Designing a minibinder against a TetR/AcrR family regulator

Let's begin with the surface the binder covered: a patch of short helices and loops, where exposed tyrosines and a phenylalanine lay among lysines, serines and threonines. It belonged to our target, a TetR/AcrR family transcriptional regulator from Hyphomicrobiales.

The target sequence: MKSREKSRTFIAKDESEGRIRARNERLILDASVRLFSAKGYDGTTISQIAETAGLPKANVYYYFSTKAAIYERLISEVLQDWDSALRLLDPELDPREALFNYVAGKLEFSRRHGEKSRFFAGELLRGATFLSPRQKRHVQAVTREACEVVQRWVDEGKCNRVDPRYLLIMLWSTTQYFADFAPMAATTLEVPKLRKSDFDEAARQIIAMLGLWPAR

The starting binder, a helical protein of 93 residues: MSELEKQLELLESFLSSDSDNDAAEEFMASLYRKMFDFAEENSDDDSPEMQAFRSLLDAVMNDSGDNEVEAAMKALKLFYDLLKKRESDEDDD

Computed backbone of the complex, before any changes:
């Protein structure tokens, strides 16, 4: 008895086409982030992406014209994911709670999507060649909005004085370390691999160490 | 050697290789984009030739290895025939 449906035609123009496209694009992007994070841009080929995704090369070329197009899409995805995390800085919350939510969210990303973080860190280490001027301006705009939230808390006396730009750089550095340099974090904590509890403790330690909390 | 024969040799070579370079990527992406766009632009054409072409493209999209190569080579040959036919039909009008 045959137990599986044959693959769908690529020319179909209905709701199942939209689902097939989204699934295949996701398979390609997931394979690509694994390869790029492990081997870098130059060390990865379309053939390797296709094999890892379980798709024919023609399928990959159908969705993405070049390796660069795939790489740029992944850059955009990471930036969008981190934008979403920044929205956890709710100006209506107590600053300690809002900053904890943000730090915990970033550490959860580091835990579950470490390959995406390492992929982006590798790009930054190579000089951010694939980060366009438009993407840089977008990062600046989103960062400025987050800085305004922090500055409001400082102006209202709800947390100690800090330059919000340096706070954000520190929070990015400390939360992303647990993805980008996970082996060293695990070595330091004397565990073979980081556990969820290690990420939870990192969130508590980072927030406690900020020194932003007014005495008494 | 004809332009078709040159492209068939390149296509077979690049599909059979485990390693791609920028020239191979540009060739493969351009060729497949042209063939897929042609199929899309002619989605209402029910001629036997167009049906065969779409079936070959479906095989290319779903098969790997030697079957992918064979389907791609046949698709390219048929693509050239379809283009020539359309040029002929336009010139006659």
């Amino acid at each position: 008895m045959k137990s599986r449906e044959k693959s769908r035609t690529f020319i179909a123009k209905d709701e199942s086409e939209g689902r097939i496209r989204a699934r295949n694009e996701r398979l390609i992007l997931d394979a690509s982030v694994r390869l790029f994070s492990a081997k870098g841009y130059d060390g990865t080929t379309i053939s390797q992406i296709a094999e890892t995704a379980g798709l024919p090369k023609a399928n990959v070329y159908y969705y993405f014209s070049t390796k660069a197009a795939i790489y740029e899409r992944l850059i955009s995805e990471v930036l969008q994911d981190w934008d979403s995390a920044l929205r956890l800085l709710d100006p209506e919350l107590d600053p300690r709670e809002a900053l904890f939510n943000y730090v915990a969210g970033k550490l959860e990303f580091s835990r579950r999507h470490g390959e995406k973080s390492r992929f982006f860190a590798g790009e930054l280490l190579r000089g951010a060649t694939f980060l366009s001027p438009r993407q840089k301006r977008h990062v600046q705009a989103v960062t400025r909005e987050a800085c305004e939230v922090v500055q409001r808390w400082v102006d209202e006396g709800k947390c100690n004085r800090v330059d919000p730009r340096y706070l954000l750089i520190m929070l990015w550095s400390t939360t992303q370390y647990f993805a980008d340099f996970a082996p060293m974090a695990a070595t330091t904590l004397e565990v073979p691999k980081l556990r969820k509890s290690d990420f939870d403790e990192a969130a508590r330690q980072i927030i406690a160490m900020l020194g932003l909390w007014p005495a008494r | 050697m004809s332009e078709l024969e040159k492209q068939l040799e390149l296509l077979e070579s690049f599909l059979s290789s485990d390693s791609d370079n920028d020239a191979a990527e540009e060739f493969m992406a351009s060729l497949y984009r042209k063939m897929f766009d042609f199929a899309e632009e002619n989605s209402d054409d029910d001629s036997p030739e167009m049906q065969a072409f779409r079936s070959l493209l479906d095989a290319v999209m779903n098969d790997s290895g030697d079957n992918e190569v064979e389907a791609a080579m046949k698709a390219l040959k048929l693509f050239y025939d379809l283009l020539k036919k359309r040029e002929s039909d336009e010139d006659d009008d």

Every structure here, and every gain, loss or lack of effect, was a computational estimate rather than a measurement. A script chose the substitutions, always in the binder, and applied them to the current lead, meaning the best design so far.

1. The first mutant combined A29S in helix 2 with V60A in helix 3. Ala29 had rested against target Ser65, and Val60 against target Ala58. Predicted binding was reduced, and the starting design stayed. No reliable pose emerged, so lost packing at position 60 was only a possible cause.

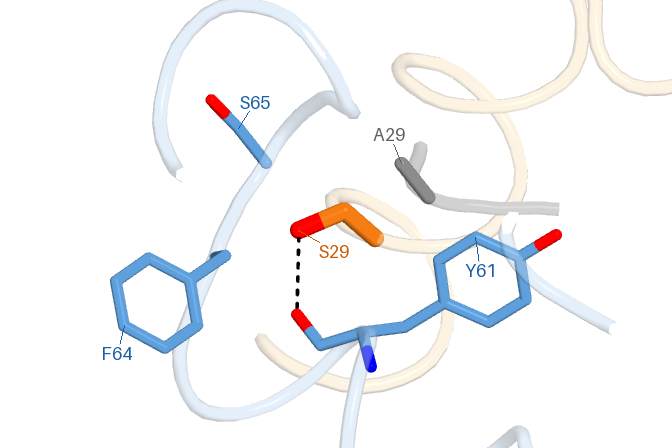
A29S beside target Tyr61, Phe64 and Ser65, with the old side chain gray, the new one orange and target residues blue. Throughout, dashed lines are the polar contacts of just the one model drawn; some don't hold up in repeat predictions, and the text doesn't count them.

2. Next came E25L, V60G and E68Q. Glu25 in helix 2 had touched target Ile46 and hydrogen-bonded to the Lys67 backbone. Val60 had touched target Ala58, and Glu68 in helix 4 had bonded to the target's Lys57 and Ala58 backbone. The modelled interaction got much weaker, and nothing was kept. The binder's placement was uncertain; leucine's inability to form side-chain hydrogen bonds, or glycine loosening helix 3, may have contributed.

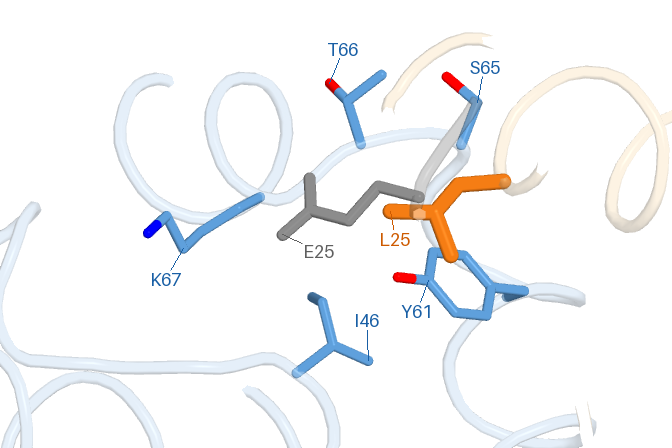
E25L among target Ile46, Tyr61, Thr66 and Lys67.

3. This mutant carried E25Q, N62T and S64P. Glu25 had contacted target Ile46 and Lys67, Asn62 in helix 3 had hydrogen-bonded to target Ser7, and loop residue Ser64 had grazed target Leu55 and Pro56. Predicted binding was improved, making this the current lead. Gln25 kept the backbone bond and lay against target Tyr61 and Thr66. Pro64 settled onto target Leu55 and Pro56, while Thr62 only brushed Pro56. The added packing plausibly outweighed contacts lost elsewhere.

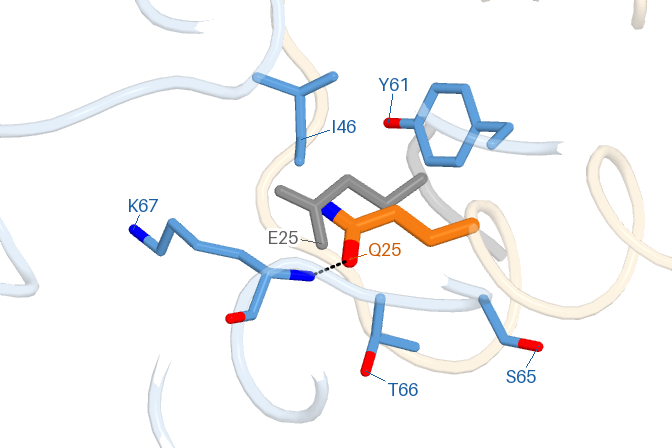
E25Q among target Ile46, Tyr61, Thr66 and Lys67.

4. Then came M28I and E40N in helix 2, with D81E in helix 4. In the current lead, none of these positions touched the target consistently. The mutant was expected to be a much stronger binder, and all three substitutions were carried forward. Ile28 now met target Tyr61, as did binder Tyr32 once more, while Asn40 and Glu81 made no lasting contact. Better packing around that ring was a likely reason, though no substitution was tested alone.

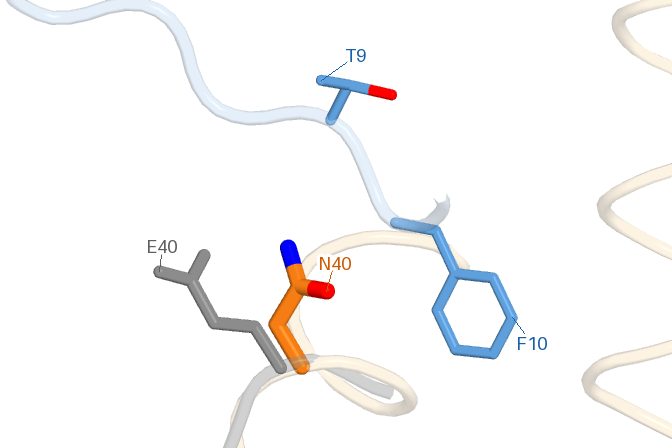
E40N with target Thr9 and Phe10.

5. Consider L15D, Q25L and A29Y. The backbone of Leu15 in helix 1 had bonded to target Lys57, Gln25 had engaged target Tyr61, Thr66 and Lys67, and Ala29 had sat against target Tyr61 and Ser65. The set was predicted to diminish binding sharply and was dropped. No dependable pose was found, but tyrosine may have been too bulky at 29, and leucine again removed a polar group at 25.

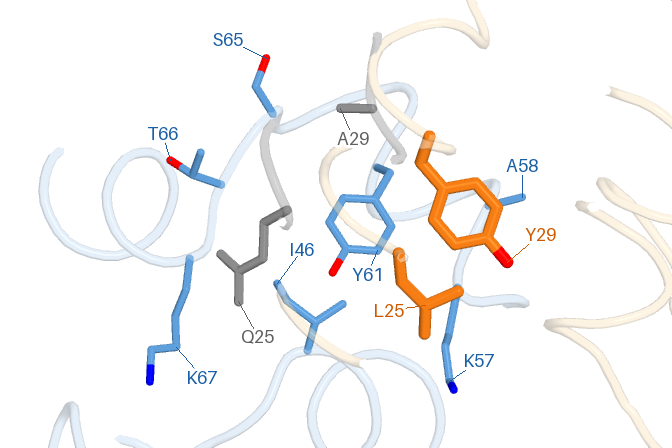
A29Y and Q25L near target Tyr61, Ser65, Thr66 and Lys67.

6. Here Y32E was paired with R54E. Tyr32 in helix 2 had covered target Ala58 and Tyr61, whereas Arg54 in helix 3 had no regular partner. Predicted binding was greatly reduced, so the current lead stood. The complex could not be modelled with confidence. Trading an aromatic ring for a charge at a largely nonpolar contact seemed the likelier culprit.

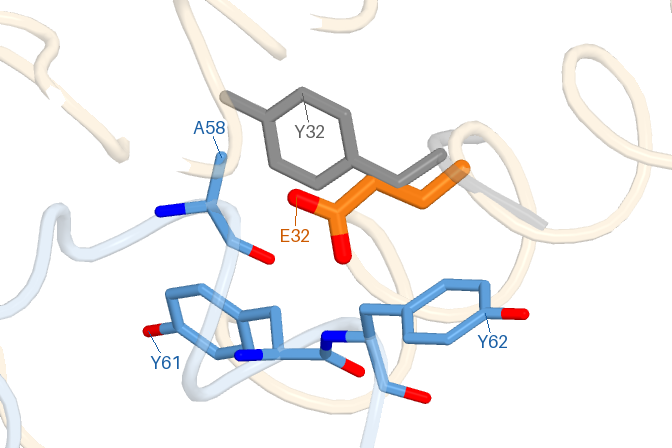
Y32E, laid onto the earlier design's pose, with target Ala58, Tyr61 and Tyr62.

7. Take D22N, V60A and P64D. Asp22 in helix 2 had leaned on target Thr66, Val60 had skimmed target Pro56 and Ala58, and Pro64 had rested on target Pro56. The modelled interaction became far weaker, and the mutant was set aside. Asn22 kept its contact and Ala60 still grazed Ala58, but Asp64 let go, and binder Phe36 left target Phe10. Losing proline's packing and stiffness may have unsettled the interface.

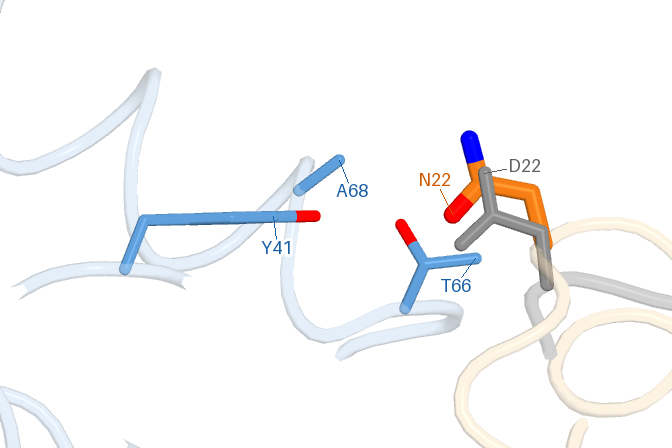
D22N with target Tyr41, Thr66 and Ala68.

8. I28E came with D58R. Ile28 had pressed on target Tyr61, and Asp58 in helix 3 on target Phe10 and Ile11. The pair was predicted to weaken binding and was not retained. Glu28 formed a salt bridge with target Lys57 and a hydrogen bond with Tyr61, and Arg58 bonded to the target's Phe10 backbone. However, the binder shifted, and its Leu15 and Asp18 lost bonds to target Lys57 and Ser47, perhaps outweighing those gains.

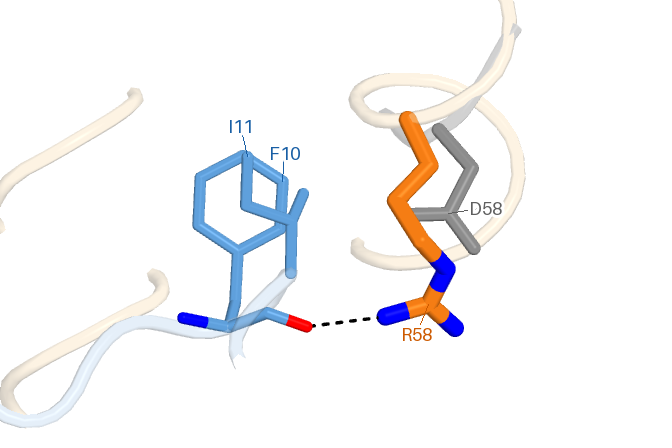
D58R beside target Phe10 and Ile11.

9. Another mutant combined D18N, D22N and I28A. Loop residue Asp18 had hydrogen-bonded to target Thr45 and Ser47, Asp22 had touched target Thr66, and Ile28 target Tyr61. It was expected to be a far weaker binder and went no further. Asn18 kept only a bond to the Ser47 side chain, Asn22 stayed on Thr66, and Ala28 fell short of the target. Either the thinner bonding or the lost packing could have been responsible.

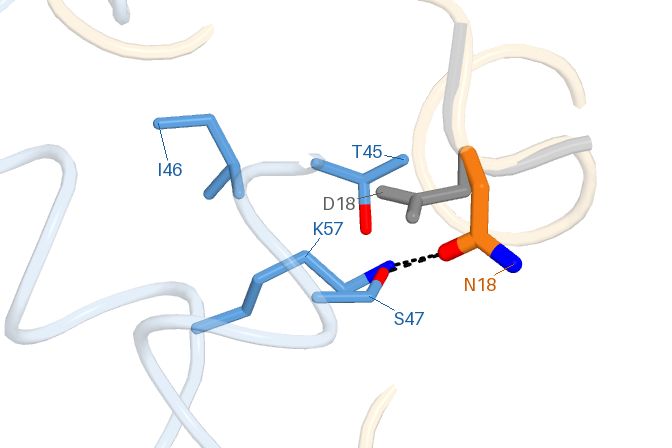
D18N with target Thr45, Ile46, Ser47 and Lys57.

10. A29S and F36M both lay in helix 2. Ala29 had contacted target Tyr61 and Ser65, and Phe36 target Phe10 and Tyr62. Together they were predicted to boost binding, and this became the current lead. Both kept their packing partners, and Ser29 added a hydrogen bond to the target's Tyr61 backbone. Binder Arg33 also bonded to the target's Tyr63 backbone, and binder Asp44 paired with target Lys13. These polar additions may have helped, though neither substitution could claim sole credit.

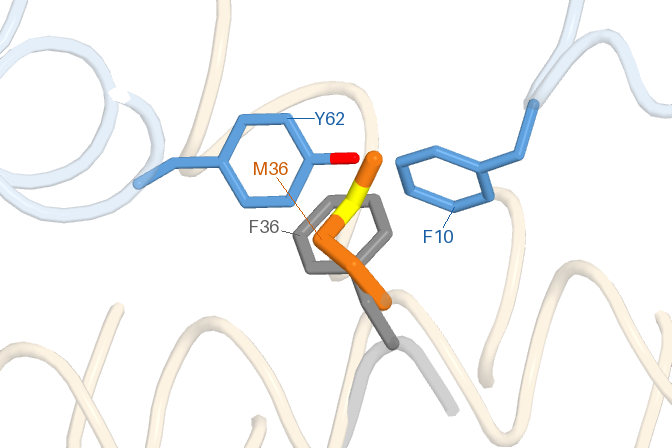
F36M beside target Phe10 and Tyr62.

11. Now take D22P, D46N and D91P. Asp22 had lain against target Thr66, while Asp46 in a loop and Asp91 in helix 4 had no persistent contacts. Predicted binding was essentially unchanged, and the current lead remained. Pro22 only brushed Thr66, and binder Asp44 lost its salt bridge to target Lys13, suggesting that neither contact was crucial.

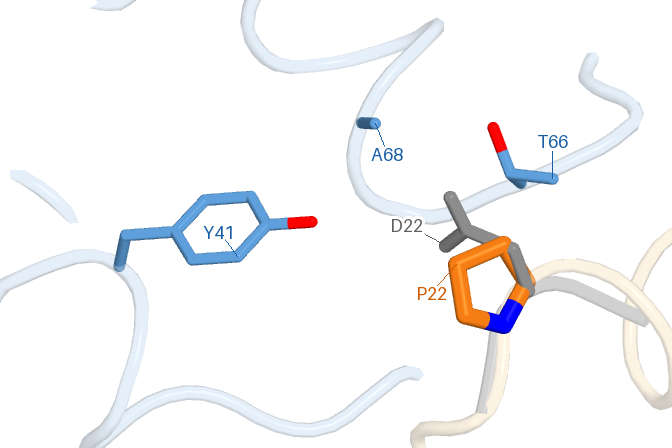
D22P with target Tyr41, Thr66 and Ala68.

12. D58I was joined by D63T. Asp58 had by now only skimmed target Arg8, Thr9 and Phe10, and loop residue Asp63 had grazed target Pro56. The modelled interaction stayed about level, and neither was adopted. Ile58 found no stable partner and Thr63 remained marginal, so both positions probably contributed little here.

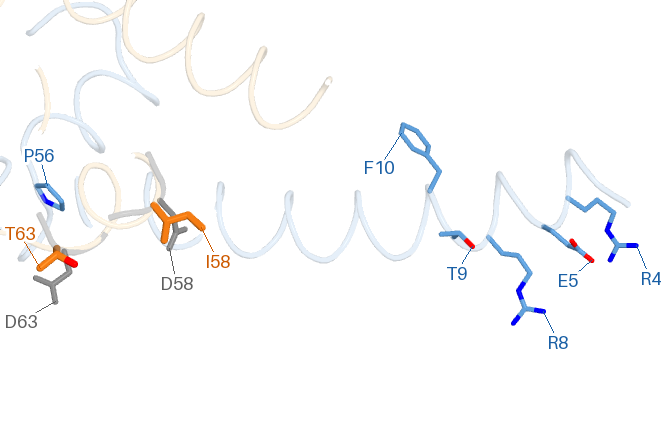
D58I and D63T with target Arg8, Thr9, Phe10 and Pro56.

13. The next set was E26D, L57Y and M61S. Glu26 in helix 2 had touched target Thr66. In helix 3, Leu57 had no lasting contact, while Met61 had nestled against target Phe10, Ala58 and Tyr62, its backbone bonding to Asn59. Predicted binding was severely reduced, and the set was discarded. With no trustworthy pose to inspect, losing methionine's hydrophobic reach was a reasonable but unproven explanation.

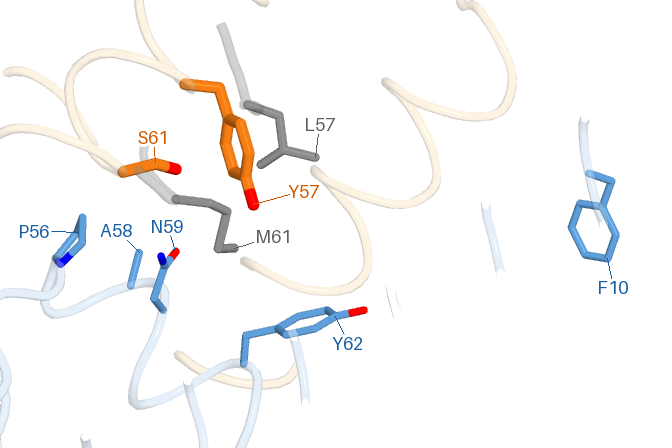
M61S and L57Y near target Phe10, Ala58, Asn59 and Tyr62.

14. R33Y was tried with L57F. Arg33 in helix 2 had lain along target Tyr62 and bonded to the Tyr62 and Tyr63 backbone; Leu57 had no regular partner. The modelled interaction got weaker, leaving the current lead in place. Tyr33 still touched Tyr62 but lacked those bonds, and Phe57's new contact with target Ile11 apparently did not compensate.

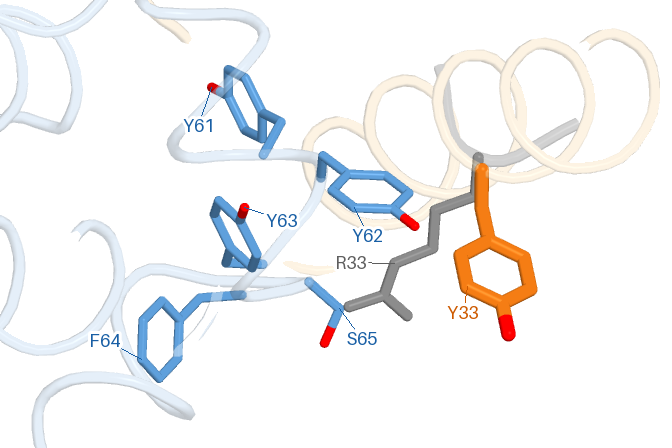
R33Y with target Tyr61, Tyr62, Tyr63 and Ser65.

15. D22V, S29Q and Y32L all fell in helix 2. Asp22 had met target Thr66, Ser29 target Tyr61 and Ser65, and Tyr32 target Ala58 and Tyr61. They were predicted to weaken binding greatly and were not kept. Val22 and Leu32 retained their partners, and Gln29 bonded to the target's Tyr61 and Tyr62 backbone, so local contacts did not explain the drop. The cost may have arisen nearby, where binder Asp18 and Asp20 lost links to target Thr45 and Lys67.

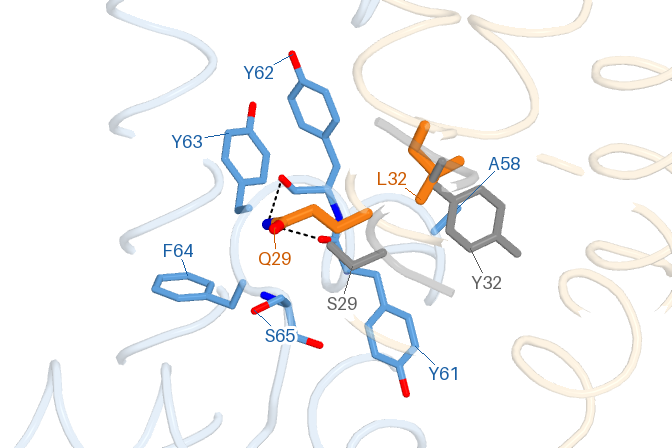
S29Q and Y32L near target Ala58, Tyr61, Tyr62 and Ser65.

The best design overall was mutant 10, carrying E25Q, M28I, A29S, F36M, E40N, N62T, S64P and D81E. Its interface was confidently modelled, and its predicted binding was greatly improved over the start.

Its sequence: MSELEKQLELLESFLSSDSDNDAAQEFISSLYRKMMDFANENSDDDSPEMQAFRSLLDAVMTDPGDNEVEAAMKALKLFYELLKKRESDEDDD

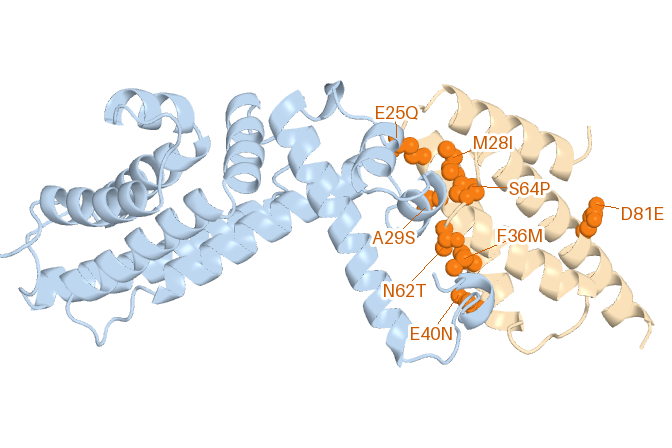
The whole final complex, with the target pale blue, the binder pale orange and side chains differing from the start as orange spheres.

So what did this target want? The predictions favored nonpolar packing at the center: binder Ile28 and Tyr32 against target Tyr61, binder Met36 and Met61 against target Phe10 and Tyr62, and binder Pro64 alongside on target Pro56. Around these they favored side chains able to hydrogen-bond to the target's backbone, namely Gln25, a small Ser29, Arg33 and Glu68, with binder Asp18 holding target Thr45 and Ser47.

Because substitutions came in groups, the warnings were tentative. The predictions went against mutants that shrank binder positions 28, 60 or 61, put acidic residues at 28, 32 or 64, placed leucine at 25, brought larger side chains to 29, or gave up Arg33. They favored preserving the central packing and its polar rim together over gaining new contacts at the expense of either.